Target, a YdhG-like domain-containing protein from Geodermatophilaceae: MPTDPEADDLLSEHPEAVAATAQRLRTVLLEAHPQLEERVRRGWHSINYRDPVAGFVCAIFPTADRVQLVFEHGARLPDPEGRLSGTGKQVRTLDLTTPEEVDAAVVATFLDHAVELGAALRSR

Starting binder, a nanobody (VHH): QLQLVESGGGLVQAGGSLRLSCTASGSTYLMGWFRQGPGKEREFVAYIFKDGDVAYYADSVKGRFTISRDNAKNTLYLQMNSLKSEDTAVYYCAALLRIFSEKTVWGKGTRVTVSS

Every structure and binding effect described here was computed, not measured. Residues are numbered sequentially along each chain, not by an antibody scheme.

The site on the target comprised helical G43 and W44, a strand surface including R41, H45, F61 and V70, and loops bearing H14, F56, T63, E72 and V91. Binder L30, F34, Y47, A94, L96 and T104 gathered around target W44. From the binder's CDR3 loop, I99 and F100 reached toward target V70, F56 and E72, while binder Y56, at the end of CDR2, hydrogen-bonded to target H14. Each variant was made by mutating the incumbent, the best binder up to that point.

## Variant 1: F100Y

F100Y, in CDR3, lowered predicted affinity and was dropped. The phenylalanine had rested against target N48, F56, V57, C58, A59 and E72, whereas tyrosine kept only F56 and E72. The added hydroxyl probably stopped the ring from settling in the same place, and it found no hydrogen bond in return.

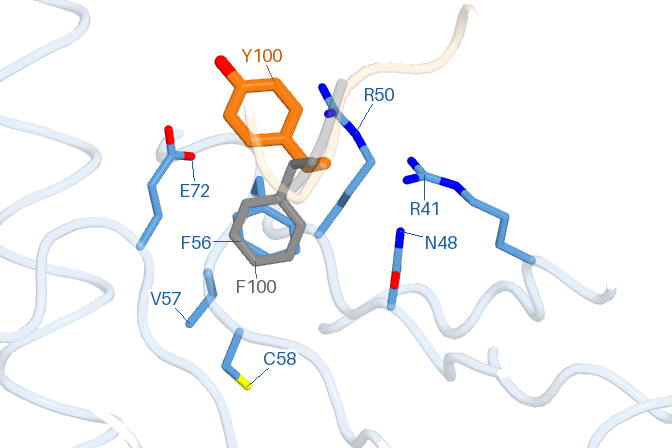
F100Y near target N48, F56, V57, C58 and E72, with the old side chain gray, the new one orange and target residues blue. Dashes in these pictures mark polar contacts in a single prediction; the text follows the consensus of the predictions, so the two can differ.

## Variant 2: Y29L and I99V

Y29L in CDR1 and I99V in CDR3 together left predicted affinity about level, so the starting design remained the incumbent. Leucine touched target V91 as tyrosine had. Valine preserved isoleucine's backbone hydrogen bond to target R41 and its contacts with F61, V70 and E72. Both smaller side chains appeared to do much the same work as before.

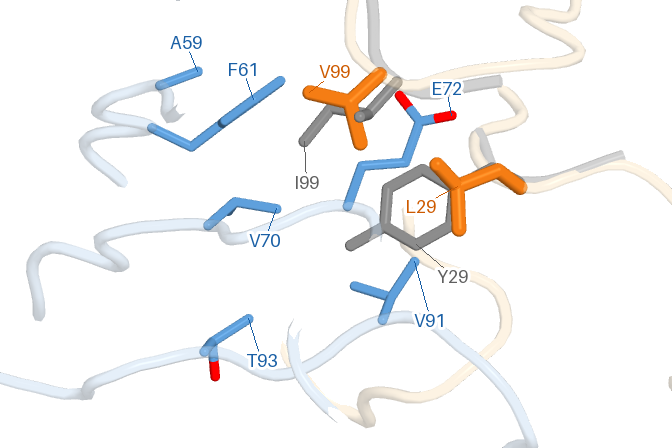
Y29L and I99V beside target F61, V70, E72 and V91.

## Variant 3: I99V

With I99V alone, predicted affinity was higher, and this variant became the incumbent. The shorter side chain exchanged target F61 for V91 while retaining V70, E72 and the backbone bond to R41. That exchange did not clearly explain the gain, but comparison with variant 2 suggested that Y29L had cancelled the benefit there.

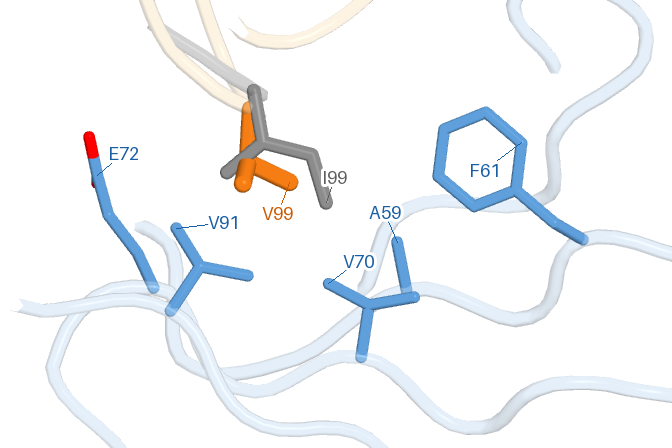
I99V among target F61, V70, E72 and V91.

## Variant 4: V54D and Y56S

Predicted affinity fell with V54D and Y56S, in and beside CDR2, and neither was kept. Aspartate replaced valine's packing against target T63 and R66 with a salt bridge to R66 and a hydrogen bond to Q68, but sat near the like charge of target D95. Serine gave up tyrosine's hydrogen bond to target H14 and its close fit against H14, H45 and T63. Either charge repulsion or the missing ring could have outweighed the new bonds.

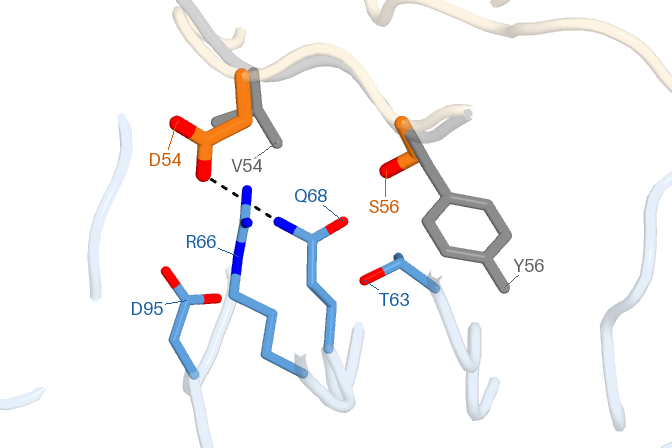
V54D and Y56S near target T63, R66, Q68 and D95, with the old binder laid onto the new pose.

## Variant 5: R98G

The CDR3 mutation R98G gave lower predicted affinity than the incumbent. Arginine's salt bridge to target E72 disappeared, and glycine hardly reached that residue. Farther away, binder Y56 lost its hydrogen bond to target H14. Removing the charge was a likely cost, and glycine may also have loosened the loop.

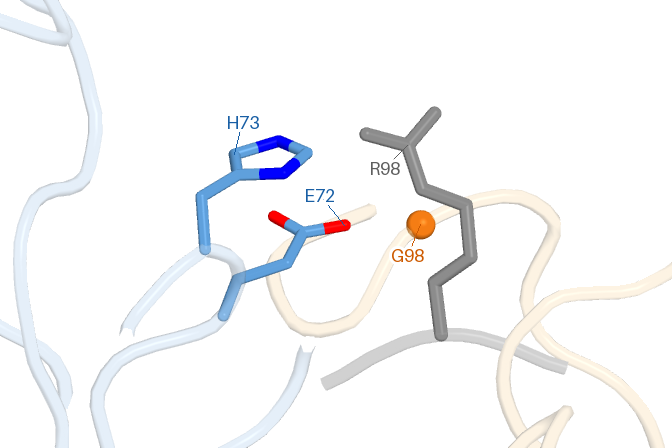
R98G beside target E72 and H73.

## Variant 6: L96Q and R98G

Pairing L96Q with R98G in CDR3 also lowered predicted affinity, leaving the incumbent in place. Glutamine stayed against target W44, like leucine, and added a hydrogen bond to target R41. However, the salt bridge to target E72 was again absent, and binder L30 and Y47 lost contacts with target F61 and P62, respectively. Glutamine's own effect could not be separated from glycine's.

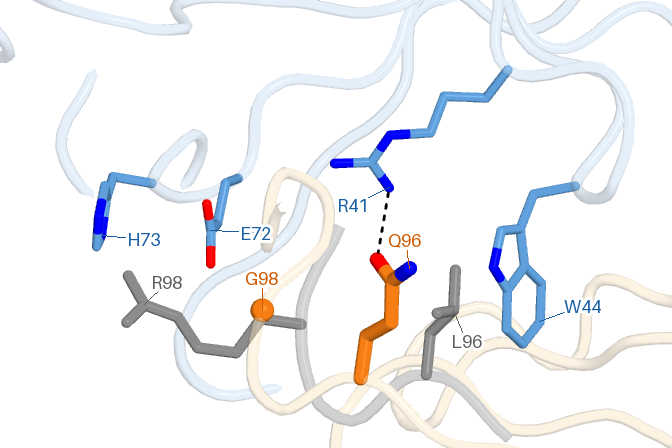
L96Q and R98G with target R41, W44, E72 and H73.

## Variant 7: L30Y

L30Y, in CDR1, was set aside because predicted affinity was lower. Tyrosine touched target W44 and F61 just as leucine had, but binder F49 no longer met target F61. The larger ring may have crowded its neighbours without reaching anything new.

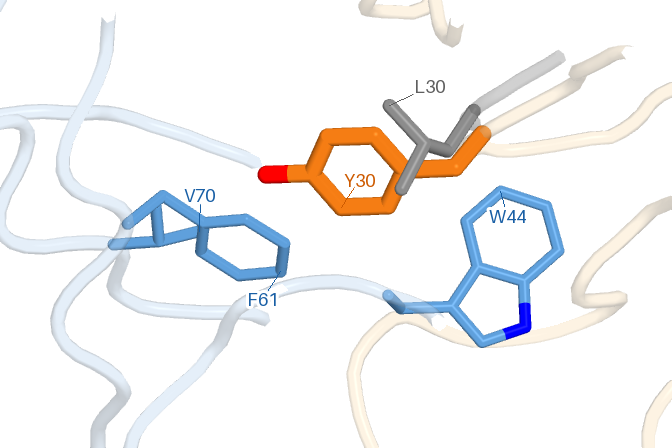
L30Y next to target W44, F61 and V70.

## Variant 8: F49V and Y56H

F49V and Y56H, at either end of CDR2, brought predicted affinity below the incumbent's. Phenylalanine had lain against target F61 and Q68, while valine made no lasting contact. Histidine still touched target H14 but lacked tyrosine's hydrogen bond to it and its reach to H45 and T63. Both mutations thinned the interface, so either could have been responsible.

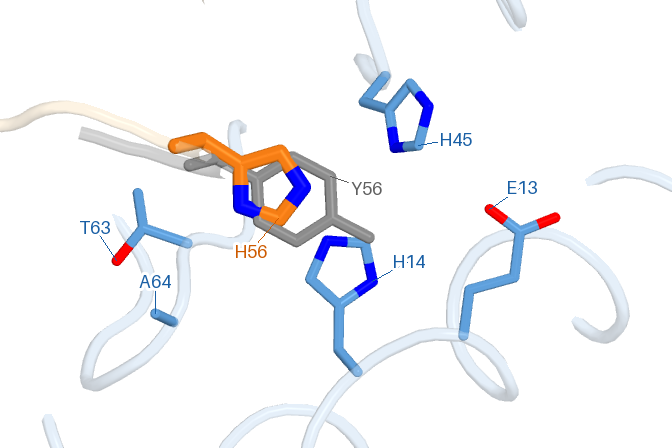
Y56H near target H14, H45, T63 and A64.

## Variant 9: V54T and F100S

V54T in CDR2 and F100S in CDR3 raised predicted affinity, and both joined I99V in the incumbent. Threonine, similar in shape to valine, stayed against target T63 and hydrogen-bonded to R66. Serine surrendered much of phenylalanine's packing but kept target F56 and hydrogen-bonded to E72. Binder E102 also gained a salt bridge with target R50. Small hydroxyl side chains plausibly suited these charged neighbours, although neither mutation was isolated.

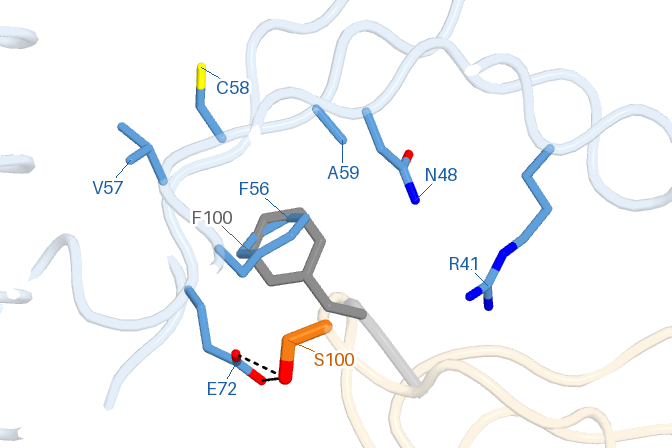
F100S among target N48, F56, V57, C58, A59 and E72.

## Variant 10: Y29F

Predicted affinity was much higher after Y29F, which was carried forward. In this CDR1 position, tyrosine had touched only target V91, whereas phenylalanine lay against F61, V70 and V91. Binder Y47, F49 and D51 gained contacts with target F61, V70 and G86, respectively. Without a hydroxyl to bury, the ring could probably sit deeper in this hydrophobic patch and draw its neighbours closer.

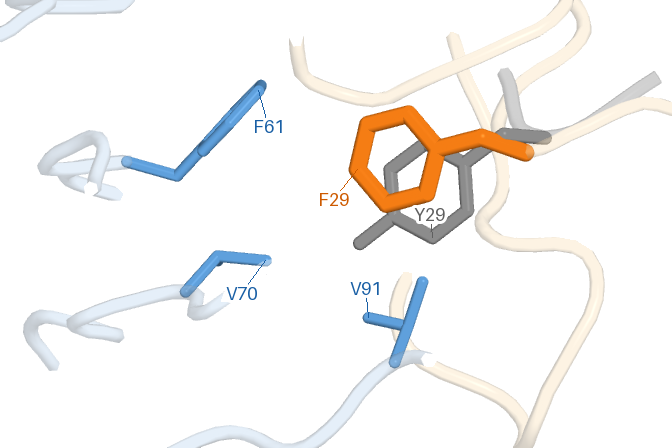
Y29F beside target F61, V70 and V91.

## Variant 11: T54H and A95M

T54H in CDR2, combined with A95M at the base of CDR3, lowered predicted affinity, and the incumbent stood. Threonine had by now been hydrogen-bonding to target R66 and Q68; histidine touched both but bonded only to R66. Binder D51 and Y56 also lost hydrogen bonds to target G88 and H14, respectively. Methionine, like alanine, merely grazed target W44. Extra bulk at either position may have shifted the polar contacts.

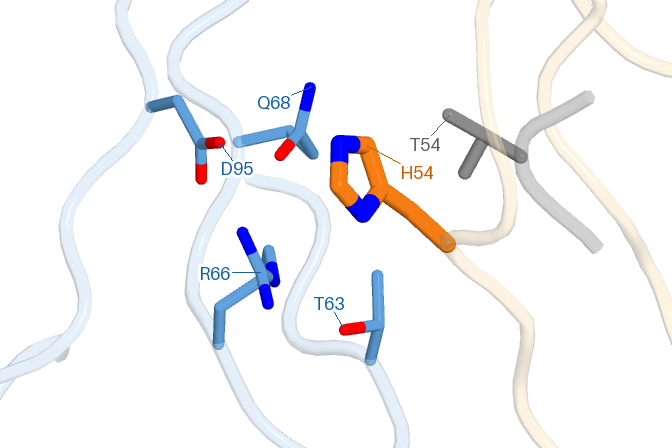
T54H near target T63, R66, Q68 and D95.

## Variant 12: Y56H and A95E

With Y56H and A95E, predicted affinity was much lower, and both were discarded. Histidine kept a hydrogen bond to target H14 this time, but again lost H45 and T63. Glutamate had no more purchase on target W44 than alanine had. The smaller ring, a poorly accommodated charge at the base of CDR3, or both could have caused the drop.

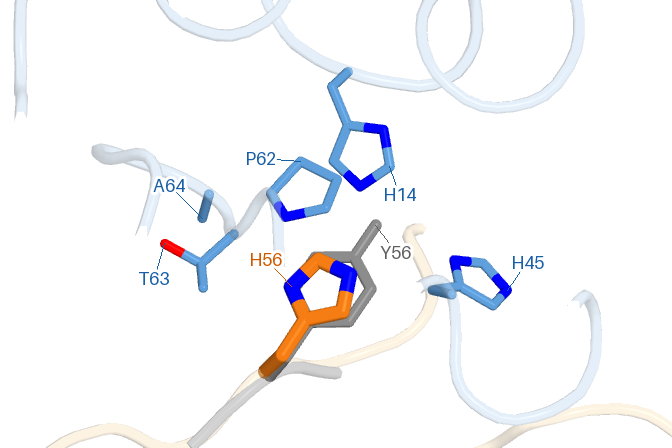
Y56H with target H14, H45, P62 and T63.

## Variant 13: Y47F and D51R

Y47F, just before CDR2, and D51R, within it, gave lower predicted affinity and were not retained. Phenylalanine held on to target W44 but lost F61. Aspartate had hydrogen-bonded to target T87 and to the backbone of T87 and G88; arginine bonded to target S85 instead. A short hydrogen-bond acceptor seemed better matched to that loop than a long donor, though the two mutations were not separated.

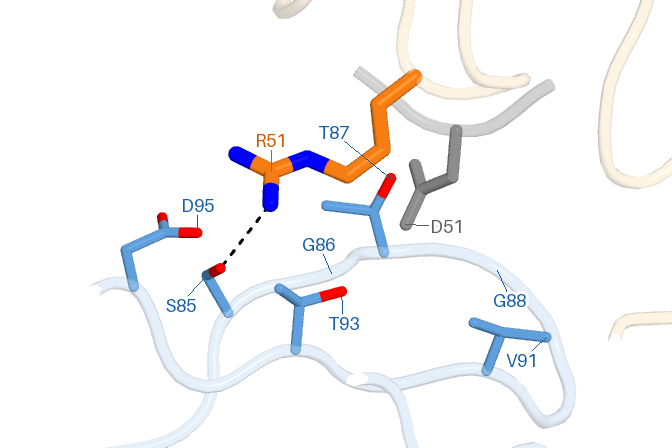
D51R beside target S85, G86, T87 and G88.

## Variant 14: F29Y and A94V

The reversion F29Y, together with A94V at the base of CDR3, left predicted affinity far below the incumbent's. Tyrosine again touched only target V91, giving up F61 and V70. Valine stayed on target W44, but binder F34 lost contact with it. The changes at position 29 mirrored variant 10, suggesting that the restored hydroxyl accounted for much of the loss.

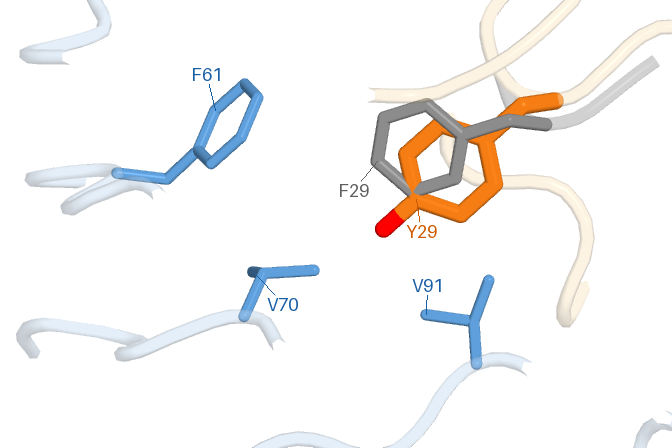
F29Y near target F61, V70 and V91.

## Variant 15: L30N and A55T

Predicted affinity declined with L30N in CDR1 and A55T in CDR2, so the incumbent was unchanged. Asparagine retained leucine's contact with target W44 but not with F61. Threonine only brushed target T63, where alanine had made no stable contact, and binder D51 lost its bonds to target T87. A polar amide was probably a poor match for the aromatic surface, although A55T may have contributed.

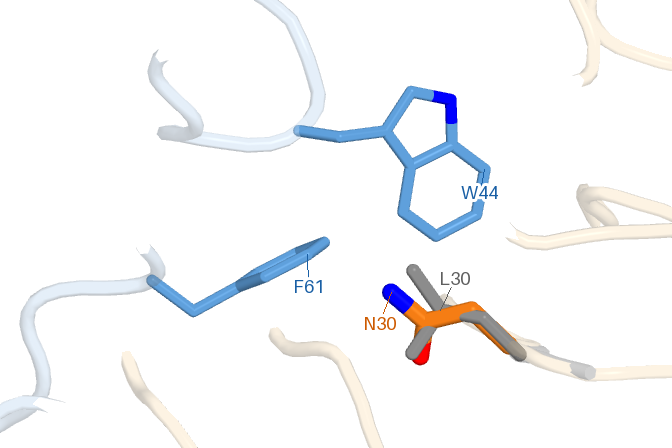
L30N beside target W44 and F61.

## Variant 16: A94V

On its own, A94V lowered predicted affinity, and alanine stayed. Both side chains touched target W44, so the contacts offered no explanation; space beside the indole may have been tight. The drop was smaller than in variant 14, consistent with an additional cost from F29Y there.

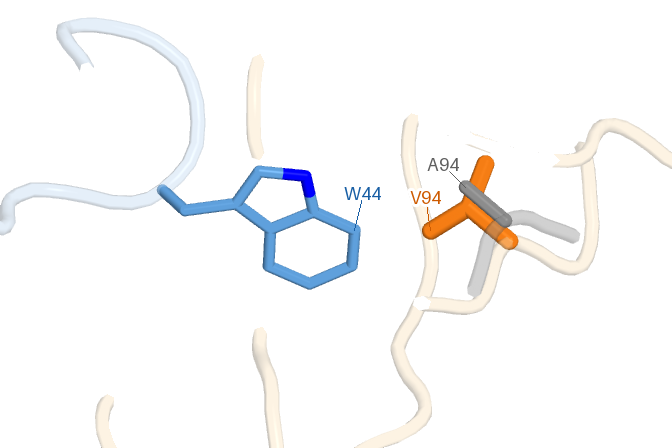
A94V next to target W44.

## Variant 17: V99K

V99K, in CDR3, sharply lowered predicted affinity and was rejected. Valine had nestled against target F56, V70, E72 and V91, with its backbone hydrogen-bonded to R41 and E72. The lysine variant could not be placed reliably, so its contacts were unknown. A long, charged side chain presumably fitted this largely hydrophobic spot badly, despite the nearby glutamate.

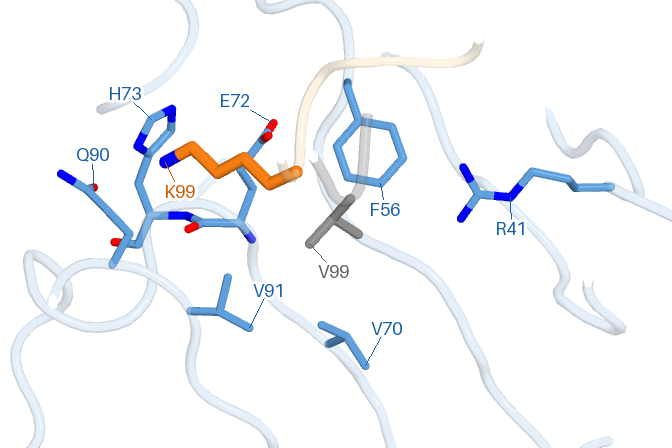
V99K near target R41, F56, V70, E72 and V91, with the variant laid onto the earlier design's pose.

## Variant 18: S100I

S100I, in CDR3, gave much lower predicted affinity, and serine was retained. Isoleucine touched target F56 and E72 but could not supply serine's hydrogen bond to E72. Binder Y47 also lost target F61, and binder D51 lost part of its hold on target G86 and T87. Branched, nonpolar bulk beside the carboxylate may have unsettled the wider interface.

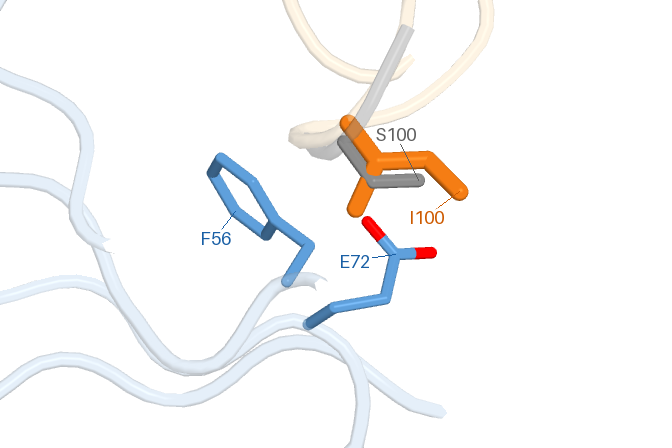
S100I beside target F56 and E72.

## The final design

The best design was variant 10, carrying Y29F, V54T, I99V and F100S. Its predicted affinity was much higher than that of the starting nanobody, and its interface was modelled with confidence.

Final sequence: QLQLVESGGGLVQAGGSLRLSCTASGSTFLMGWFRQGPGKEREFVAYIFKDGDTAYYADSVKGRFTISRDNAKNTLYLQMNSLKSEDTAVYYCAALLRVSSEKTVWGKGTRVTVSS

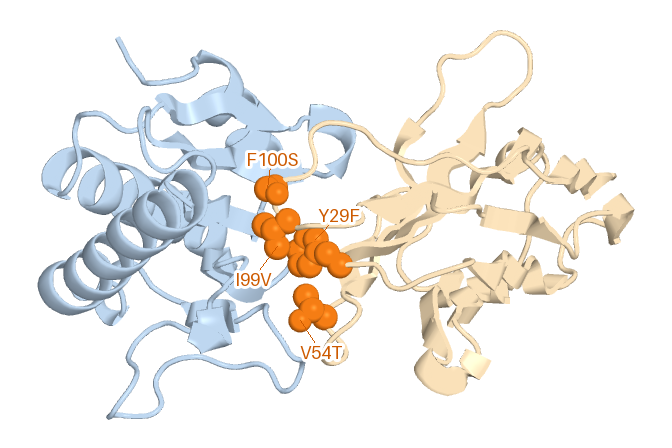
The whole final complex, with the target pale blue, the binder pale orange and the side chains that differ from the start as orange spheres.

## What the target wanted from a binder

The predictions favored a closely fitted hydrophobic centre. Target F61, V70 and V91 were best served by a hydroxyl-free aromatic ring at binder position 29 and a compact valine at 99, supported by binder F49. Around target W44, the preferred binder kept an aliphatic L30, a small A94, and F34, Y47, L96 and T104.

Around that centre, the predictions favored specific polar partners: binder D51 for the target's T87–G88 loop, T54 for target R66 and Q68, and Y56 for target H14, H45 and T63. Near target E72, they favored binder R98 and a small hydrogen-bonding S100, with the CDR3 backbone bonded to target R41. Support for binder positions 47, 49, 51, 54, 56 and 96 was less direct, because these were only mutated alongside another position.

By the same predictions, the binder changes to avoid were tyrosine at 29, 30 or 100, valine at 94, glycine at 98, lysine at 99 and isoleucine at 100. New hydrogen bonds or salt bridges did not by themselves ensure higher predicted affinity when established contacts were lost with them.